Fitting a minibinder to the toxin RelE

The site on the bacterial addiction module toxin RelE poses a problem of mixed chemistry. Isoleucines and a tryptophan offer greasy surface, but acidic and basic side chains lie close by. A binder has to cover the former without stranding the latter away from water or a partner. Our starting point is a helical minibinder of 94 residues. All structures and binding effects here are computed predictions, not experimental findings.

Target sequence: MAFILILKPGAKKELDKLEYTDRIKAQIVLEIILEDPFSGKKLTGELPNQYSMRTWPFRIVYEIRKQQLIILILRIRHRKDAYR

Starting binder: MSEERRRRLRELLRRQLESDPDLSFAELYAILLAASALEPGGELARLALERLKRKAERHGDDSWEEDMREQAREGPTDRQIEAYLRVAERRARR

Backbone model:
């Protein structure tokens, strides 16, 4: 069984507004997440099953819905737009 | 990841960079991620970055050096390195 990657509307909007080369970079990072979604850093907090993939120049936050085999992309932040 | 495996993977990435002068932006970016993970600040990462920057300048993007310096601050786990490498290898085969 393979995971399906789905972007929430906000994350899709972030992806669609990226310039050409940044969009390509983001797509590669999404492929990395799909390749091994559990390789991201598991976030601690109130919401379970959330992970962060920090891969230059992005930090991508996503949720793994294991029962449904879904990776739900919650946010795509470019380092220039993040708090660092 | 064993030191022998890391050495073999660095050799694989070097061969990809040396054997194909026409690697795409996506391929070079994937190779850069893998090379940087295997040997931060190493020769392979610098070579991949130099080629990537030339393609980025053709598309008007030249904001790489500052961002790459920041990425070196937090190294990837072995599991993340394996994922980077599988994506890079798949992309380089076309």

Each mutant is built on and compared with the current lead, initially the starting design. All edits are to the binder.

1. S63A, M68Q and Y84E come together. Ser63 hydrogen-bonds to RelE's Lys80, Met68 grazes its Trp56, and Tyr84 rests on its Ile32 and Thr55, hydrogen-bonding to the latter. Predicted binding is greatly diminished. The model cannot place this mutant reliably. Putting an acid beside isoleucine may be costly, but no edit is isolated.

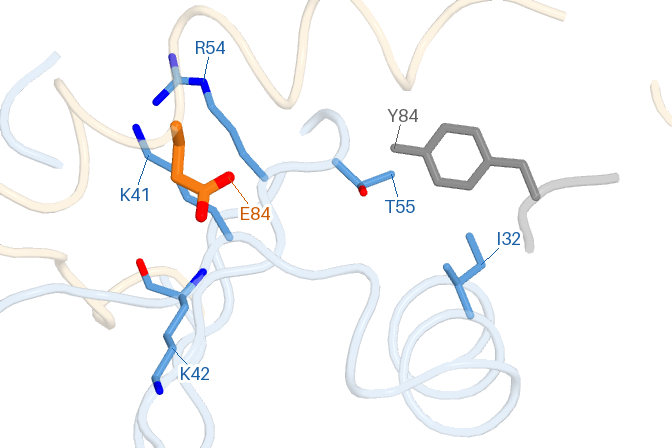
Y84E overlaid on the earlier pose near RelE's Ile32 and Thr55, with the old side chain gray, the new one orange and target residues blue. Each close-up shows one of several predicted models, with close polar atoms joined by dashes; only those that persist from model to model count as bonds in the text.

2. R79F replaces a helix 5 arginine that lies against the target's Asp36, Phe38 and Ser39 and forms a salt bridge with Asp36. The edit likely makes a much looser binder. Phenylalanine keeps only the Ser39 contact, suggesting that this spot needs arginine's reach and charge.

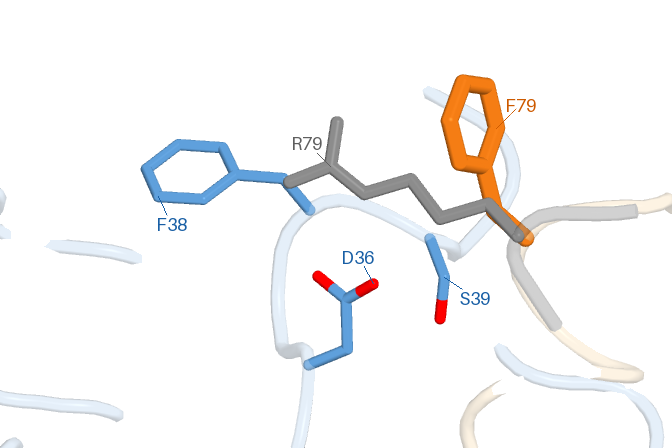
R79F beside RelE's Asp36, Phe38 and Ser39.

3. R86M changes another helix 5 arginine, which leans on RelE's Glu35 and pairs with its charge. This is probably a neutral change, and it is not kept. Methionine still touches Glu35. The lost salt bridge may be dispensable because the binder's Arg90 also pairs with that glutamate.

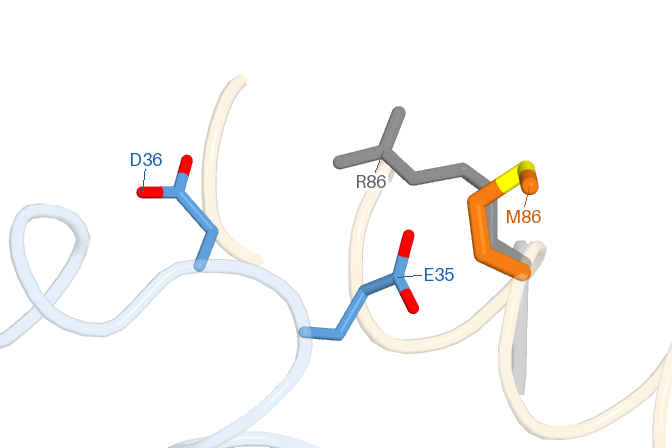
R86M near RelE's Glu35 and Asp36.

4. T77Y enlarges a loop threonine that just brushes the target's Ser39. Modelled binding falls sharply. Tyrosine only skims Ser39 and the target's Lys41, while the binder's Asp61 loses its salt bridge to RelE's Lys25. The local contacts do not explain so large a drop.

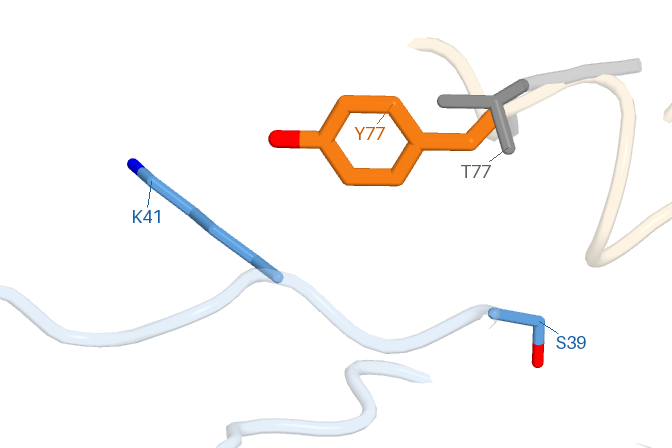
T77Y near RelE's Ser39 and Lys41.

5. W64E swaps out a helix 4 tryptophan nestled against RelE's Lys25 and Trp56. The result is expected to bind far more loosely, and no dependable complex emerges. A short, charged glutamate presumably cannot replace the broad ring that covers lysine's hydrocarbon stem and meets the target's tryptophan.

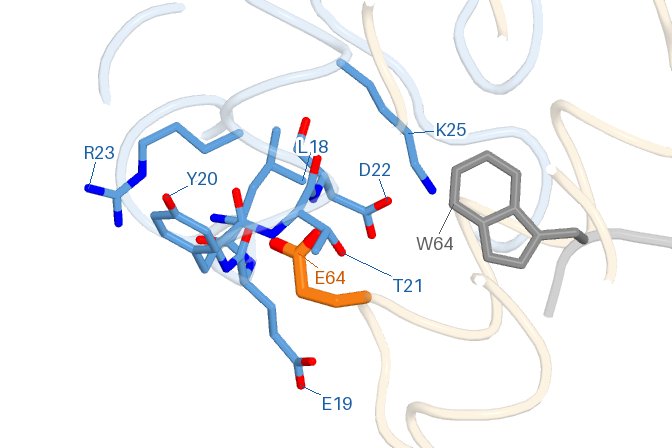
W64E overlaid on the earlier pose near RelE's Thr21, Asp22 and Lys25.

6. V87Y alters a helix 5 valine seated among the target's Glu31, Ile32 and Glu35. The prediction is a much worse binder. Tyrosine reaches RelE's Ile28 and hydrogen-bonds to Glu31, but the binder's Arg91 loses its hold on both. The larger ring seems to take over space that a neighbor was using well.

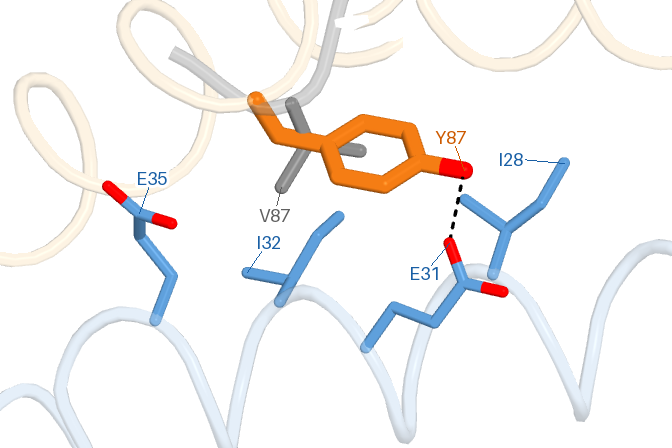
V87Y among RelE's Ile28, Glu31, Ile32 and Glu35.

7. Y29D, A83Q and Y84L are next. Tyr29, in helix 2, spans RelE's Lys25, Ile28, Val29 and Trp56 and hydrogen-bonds to the Trp56 backbone. Ala83 touches the target's Glu35, and Tyr84 its Ile32 and Thr55. Computed binding is severely weakened, with no trustworthy placement. Stripping both aromatic rings from the greasy patch is a plausible cause, though the edits cannot be separated.

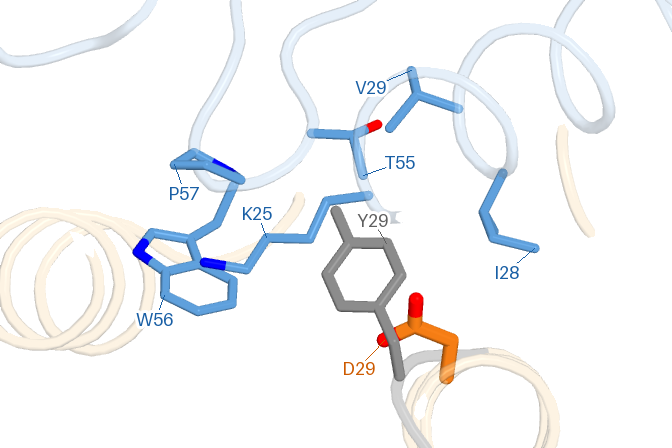
Y29D overlaid on the earlier pose near RelE's Lys25, Ile28, Val29 and Trp56.

8. D67S, T77L and Q80V change three polar residues. Asp67 touches and hydrogen-bonds to RelE's Trp56, Thr77 brushes its Ser39, and Gln80 hydrogen-bonds to the Ser39 backbone. Together they likely loosen binding greatly. The arrangement of the complex becomes uncertain. Valine cannot make glutamine's side-chain hydrogen bond, but any of the edits could be responsible.

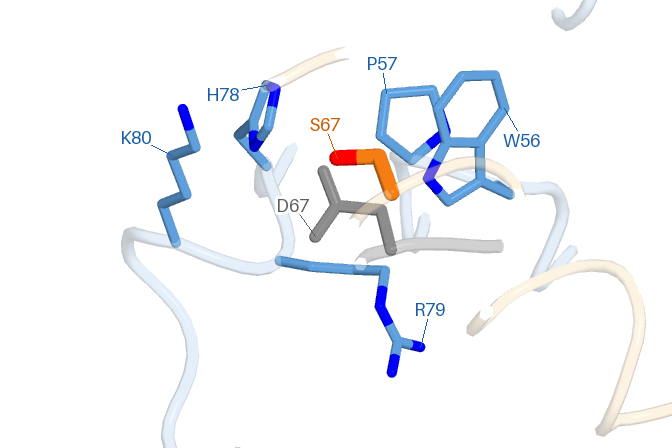
D67S overlaid on the earlier pose near RelE's Trp56, Pro57 and Lys80.

9. Y29M, H59S and R91H span three helices. Tyr29 covers the patch around RelE's Ile28 and Trp56, His59 rests on its Tyr20 and Thr21, and Arg91 touches its Ile28 and pairs with its Glu31. This is probably a far worse binder, and the model settles on no firm pose. Each replacement is smaller, so the losses may add up.

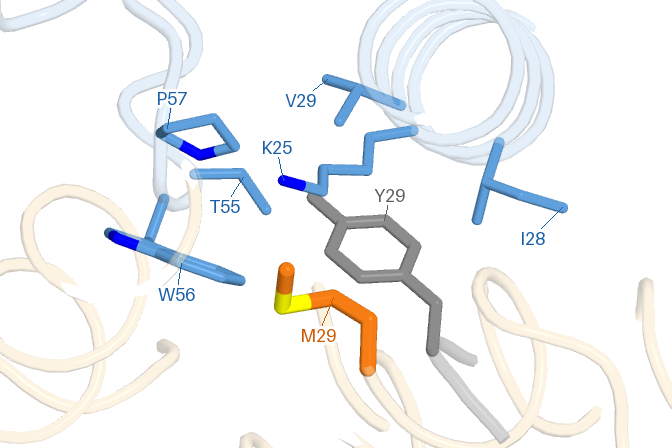
Y29M overlaid on the earlier pose near RelE's Lys25, Ile28 and Trp56.

10. M68F changes the helix 4 methionine that only grazes the target's Trp56. Predicted binding drops steeply, leaving no credible docking geometry. So slight a contact does not explain this. Perhaps the rigid ring disturbs the binder's own packing.

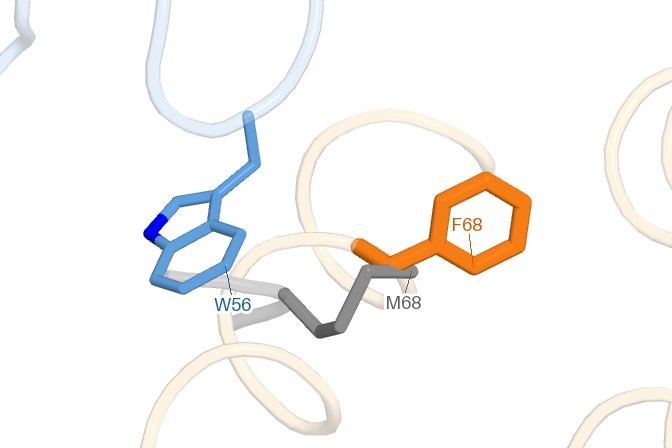
M68F with RelE's Trp56.

11. R79D, Y84H and R86A all fall in helix 5. The arginines pair with RelE's Asp36 and Glu35, respectively, while Tyr84 meets its Ile32 and Thr55. The mutant is expected to be much looser, and its placement is unresolved. Asp79 would face the target's Asp36 with like charge, one possible reason among the combined changes.

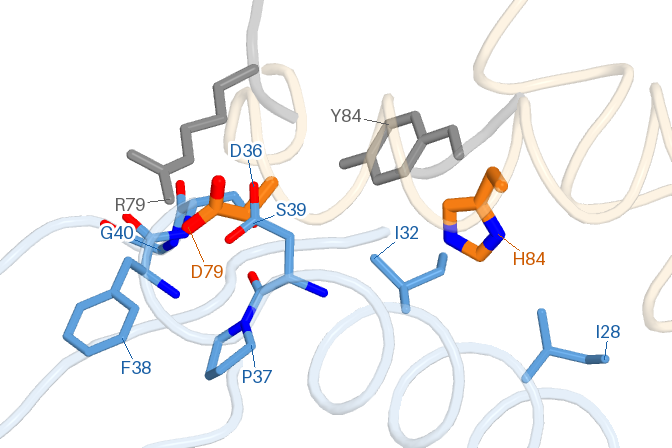
R79D and Y84H overlaid on the earlier pose near RelE's Ile32, Asp36, Phe38 and Ser39.

12. F25L trims a helix 2 phenylalanine lying against the target's Thr21, Ile24 and Lys25. This is probably a better binder, and it becomes the current lead. Leucine touches RelE's Tyr20 instead. The binder's Ala30, Asp61 and Ser63 gain contacts with the target's Ile28, Thr21 and Lys25, respectively, although Tyr29 and Trp64 no longer press on RelE's Trp56. The smaller side chain may let the helices settle more comfortably.

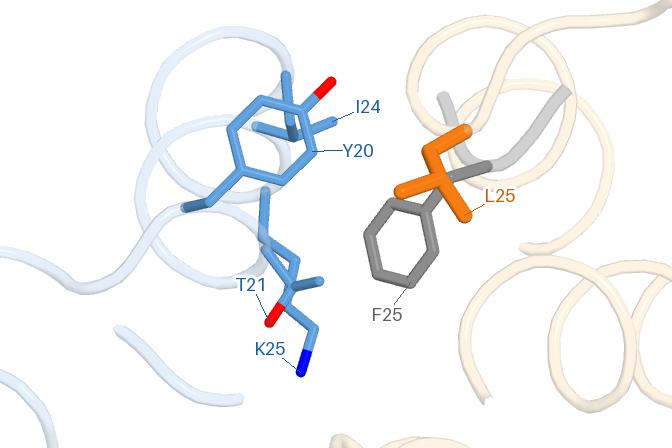
F25L near RelE's Tyr20, Thr21, Ile24 and Lys25.

13. Y84D changes only the tyrosine that covers RelE's Ile32 and hydrogen-bonds to its Thr55. Modelled binding is greatly diminished, with no convincing complex. Aspartate is short and costly to bury. The position appears to need a large, uncharged ring, which also fits the earlier mutants carrying glutamate, leucine or histidine here.

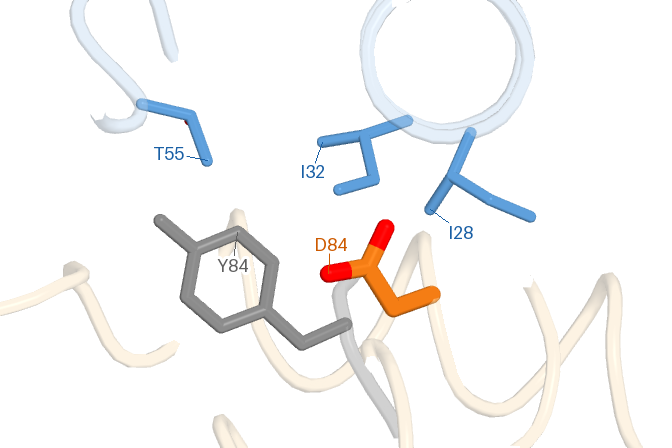
Y84D overlaid on the earlier pose near RelE's Ile28, Ile32 and Thr55.

14. E70Q neutralizes a helix 4 glutamate that, in the current lead, rests against the target's Trp56. The edit likely makes a tighter binder and is carried forward with F25L. Glutamine keeps the contact, while the binder's Asp67 loses its hydrogen bond to Trp56. A neutral amide may be easier to shield from water beside that ring.

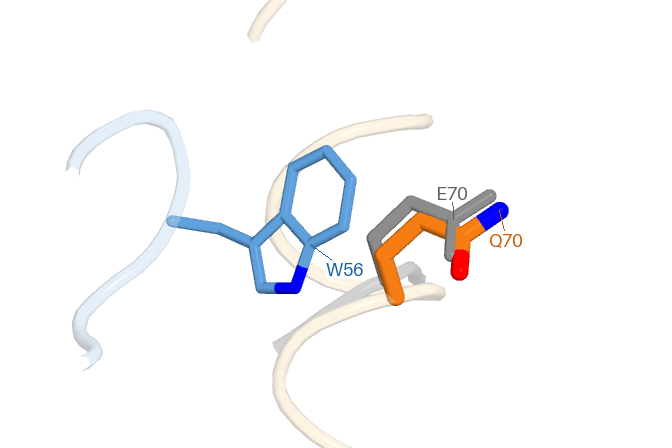
E70Q beside RelE's Trp56.

15. S63E replaces a helix 4 serine that now hydrogen-bonds to RelE's Lys25. The prediction is a worse binder, so the edit is dropped. Glutamate gives up that bond and merely skims the target's Lys80. The binder's Gln71 and Tyr84 also lose packing against RelE's Trp56 and Thr55, respectively. Nearby lysines apparently do not guarantee a longer acid a partner.

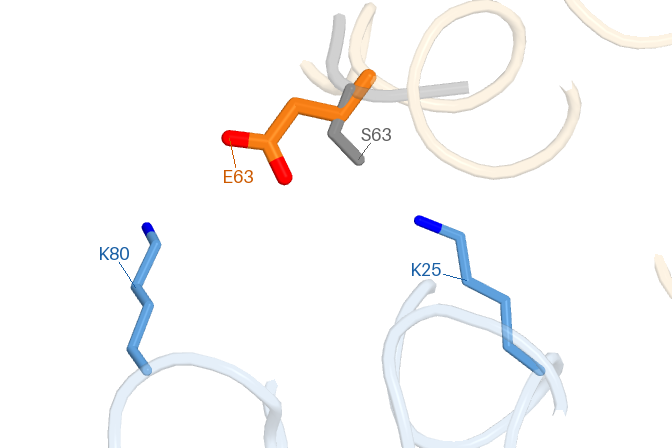
S63E near RelE's Lys25 and Lys80.

16. A30I, S63T and D67L are made together. Ala30, in helix 2, touches RelE's Ile28, and Ser63 hydrogen-bonds to its Lys25. Asp67 now pairs with the target's Lys25 and Lys80 and touches its Pro57. Predicted binding is enhanced, and all three edits are kept. Ile30 spans RelE's Ile28 and Ile32. Thr63 and Leu67 meet its Trp56, as do the binder's Tyr29, Trp64 and Glu66, while Gln71 lets go. Broader nonpolar coverage seems to outweigh the lost salt bridges, though no single edit can claim the gain.

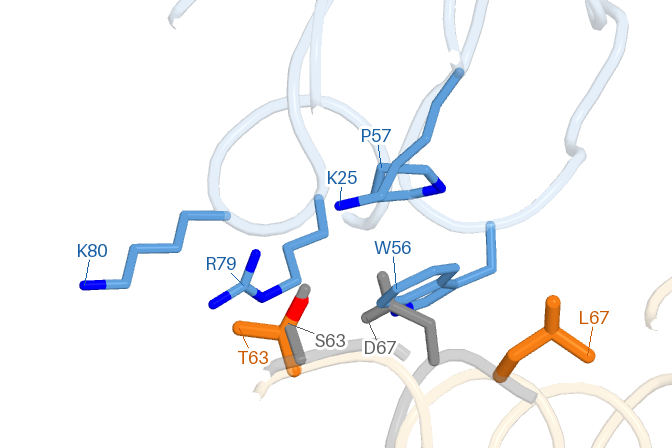
D67L and S63T near RelE's Lys25, Trp56, Pro57 and Lys80.

The best design carries F25L, A30I, S63T, D67L and E70Q. It is predicted to bind far better than the start, with a confidently modelled interface.

Final binder: MSEERRRRLRELLRRQLESDPDLSLAELYIILLAASALEPGGELARLALERLKRKAERHGDDTWEELMRQQAREGPTDRQIEAYLRVAERRARR

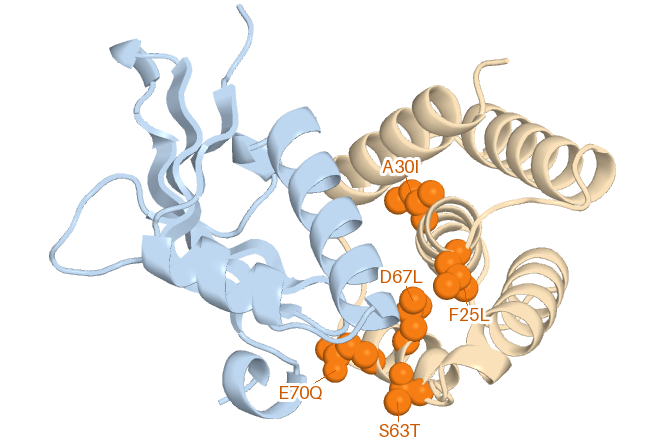
The final complex, with RelE pale blue, the binder pale orange and the changed side chains as orange spheres.

What does RelE want from a binder? The predictions favor close, largely uncharged coverage of its Ile28, Ile32 and Trp56. On the binder, that means keeping the rings of Trp64 and Tyr84, and probably Tyr29, which was only changed alongside other residues. Ile30, Thr63 and Leu67 are favored as a set, while leucine beats phenylalanine at 25 and glutamine beats glutamate at 70.

Along the target's acidic edge, the predictions favor the binder's Arg79 opposite Asp36. Its Arg90 and Arg91 pair with RelE's Glu35 and Glu31, whereas the charge at binder position 86 looks optional. The changes to avoid are acids at binder positions 63, 64 and 84, and aromatic rings at 68, 77, 79 and 87.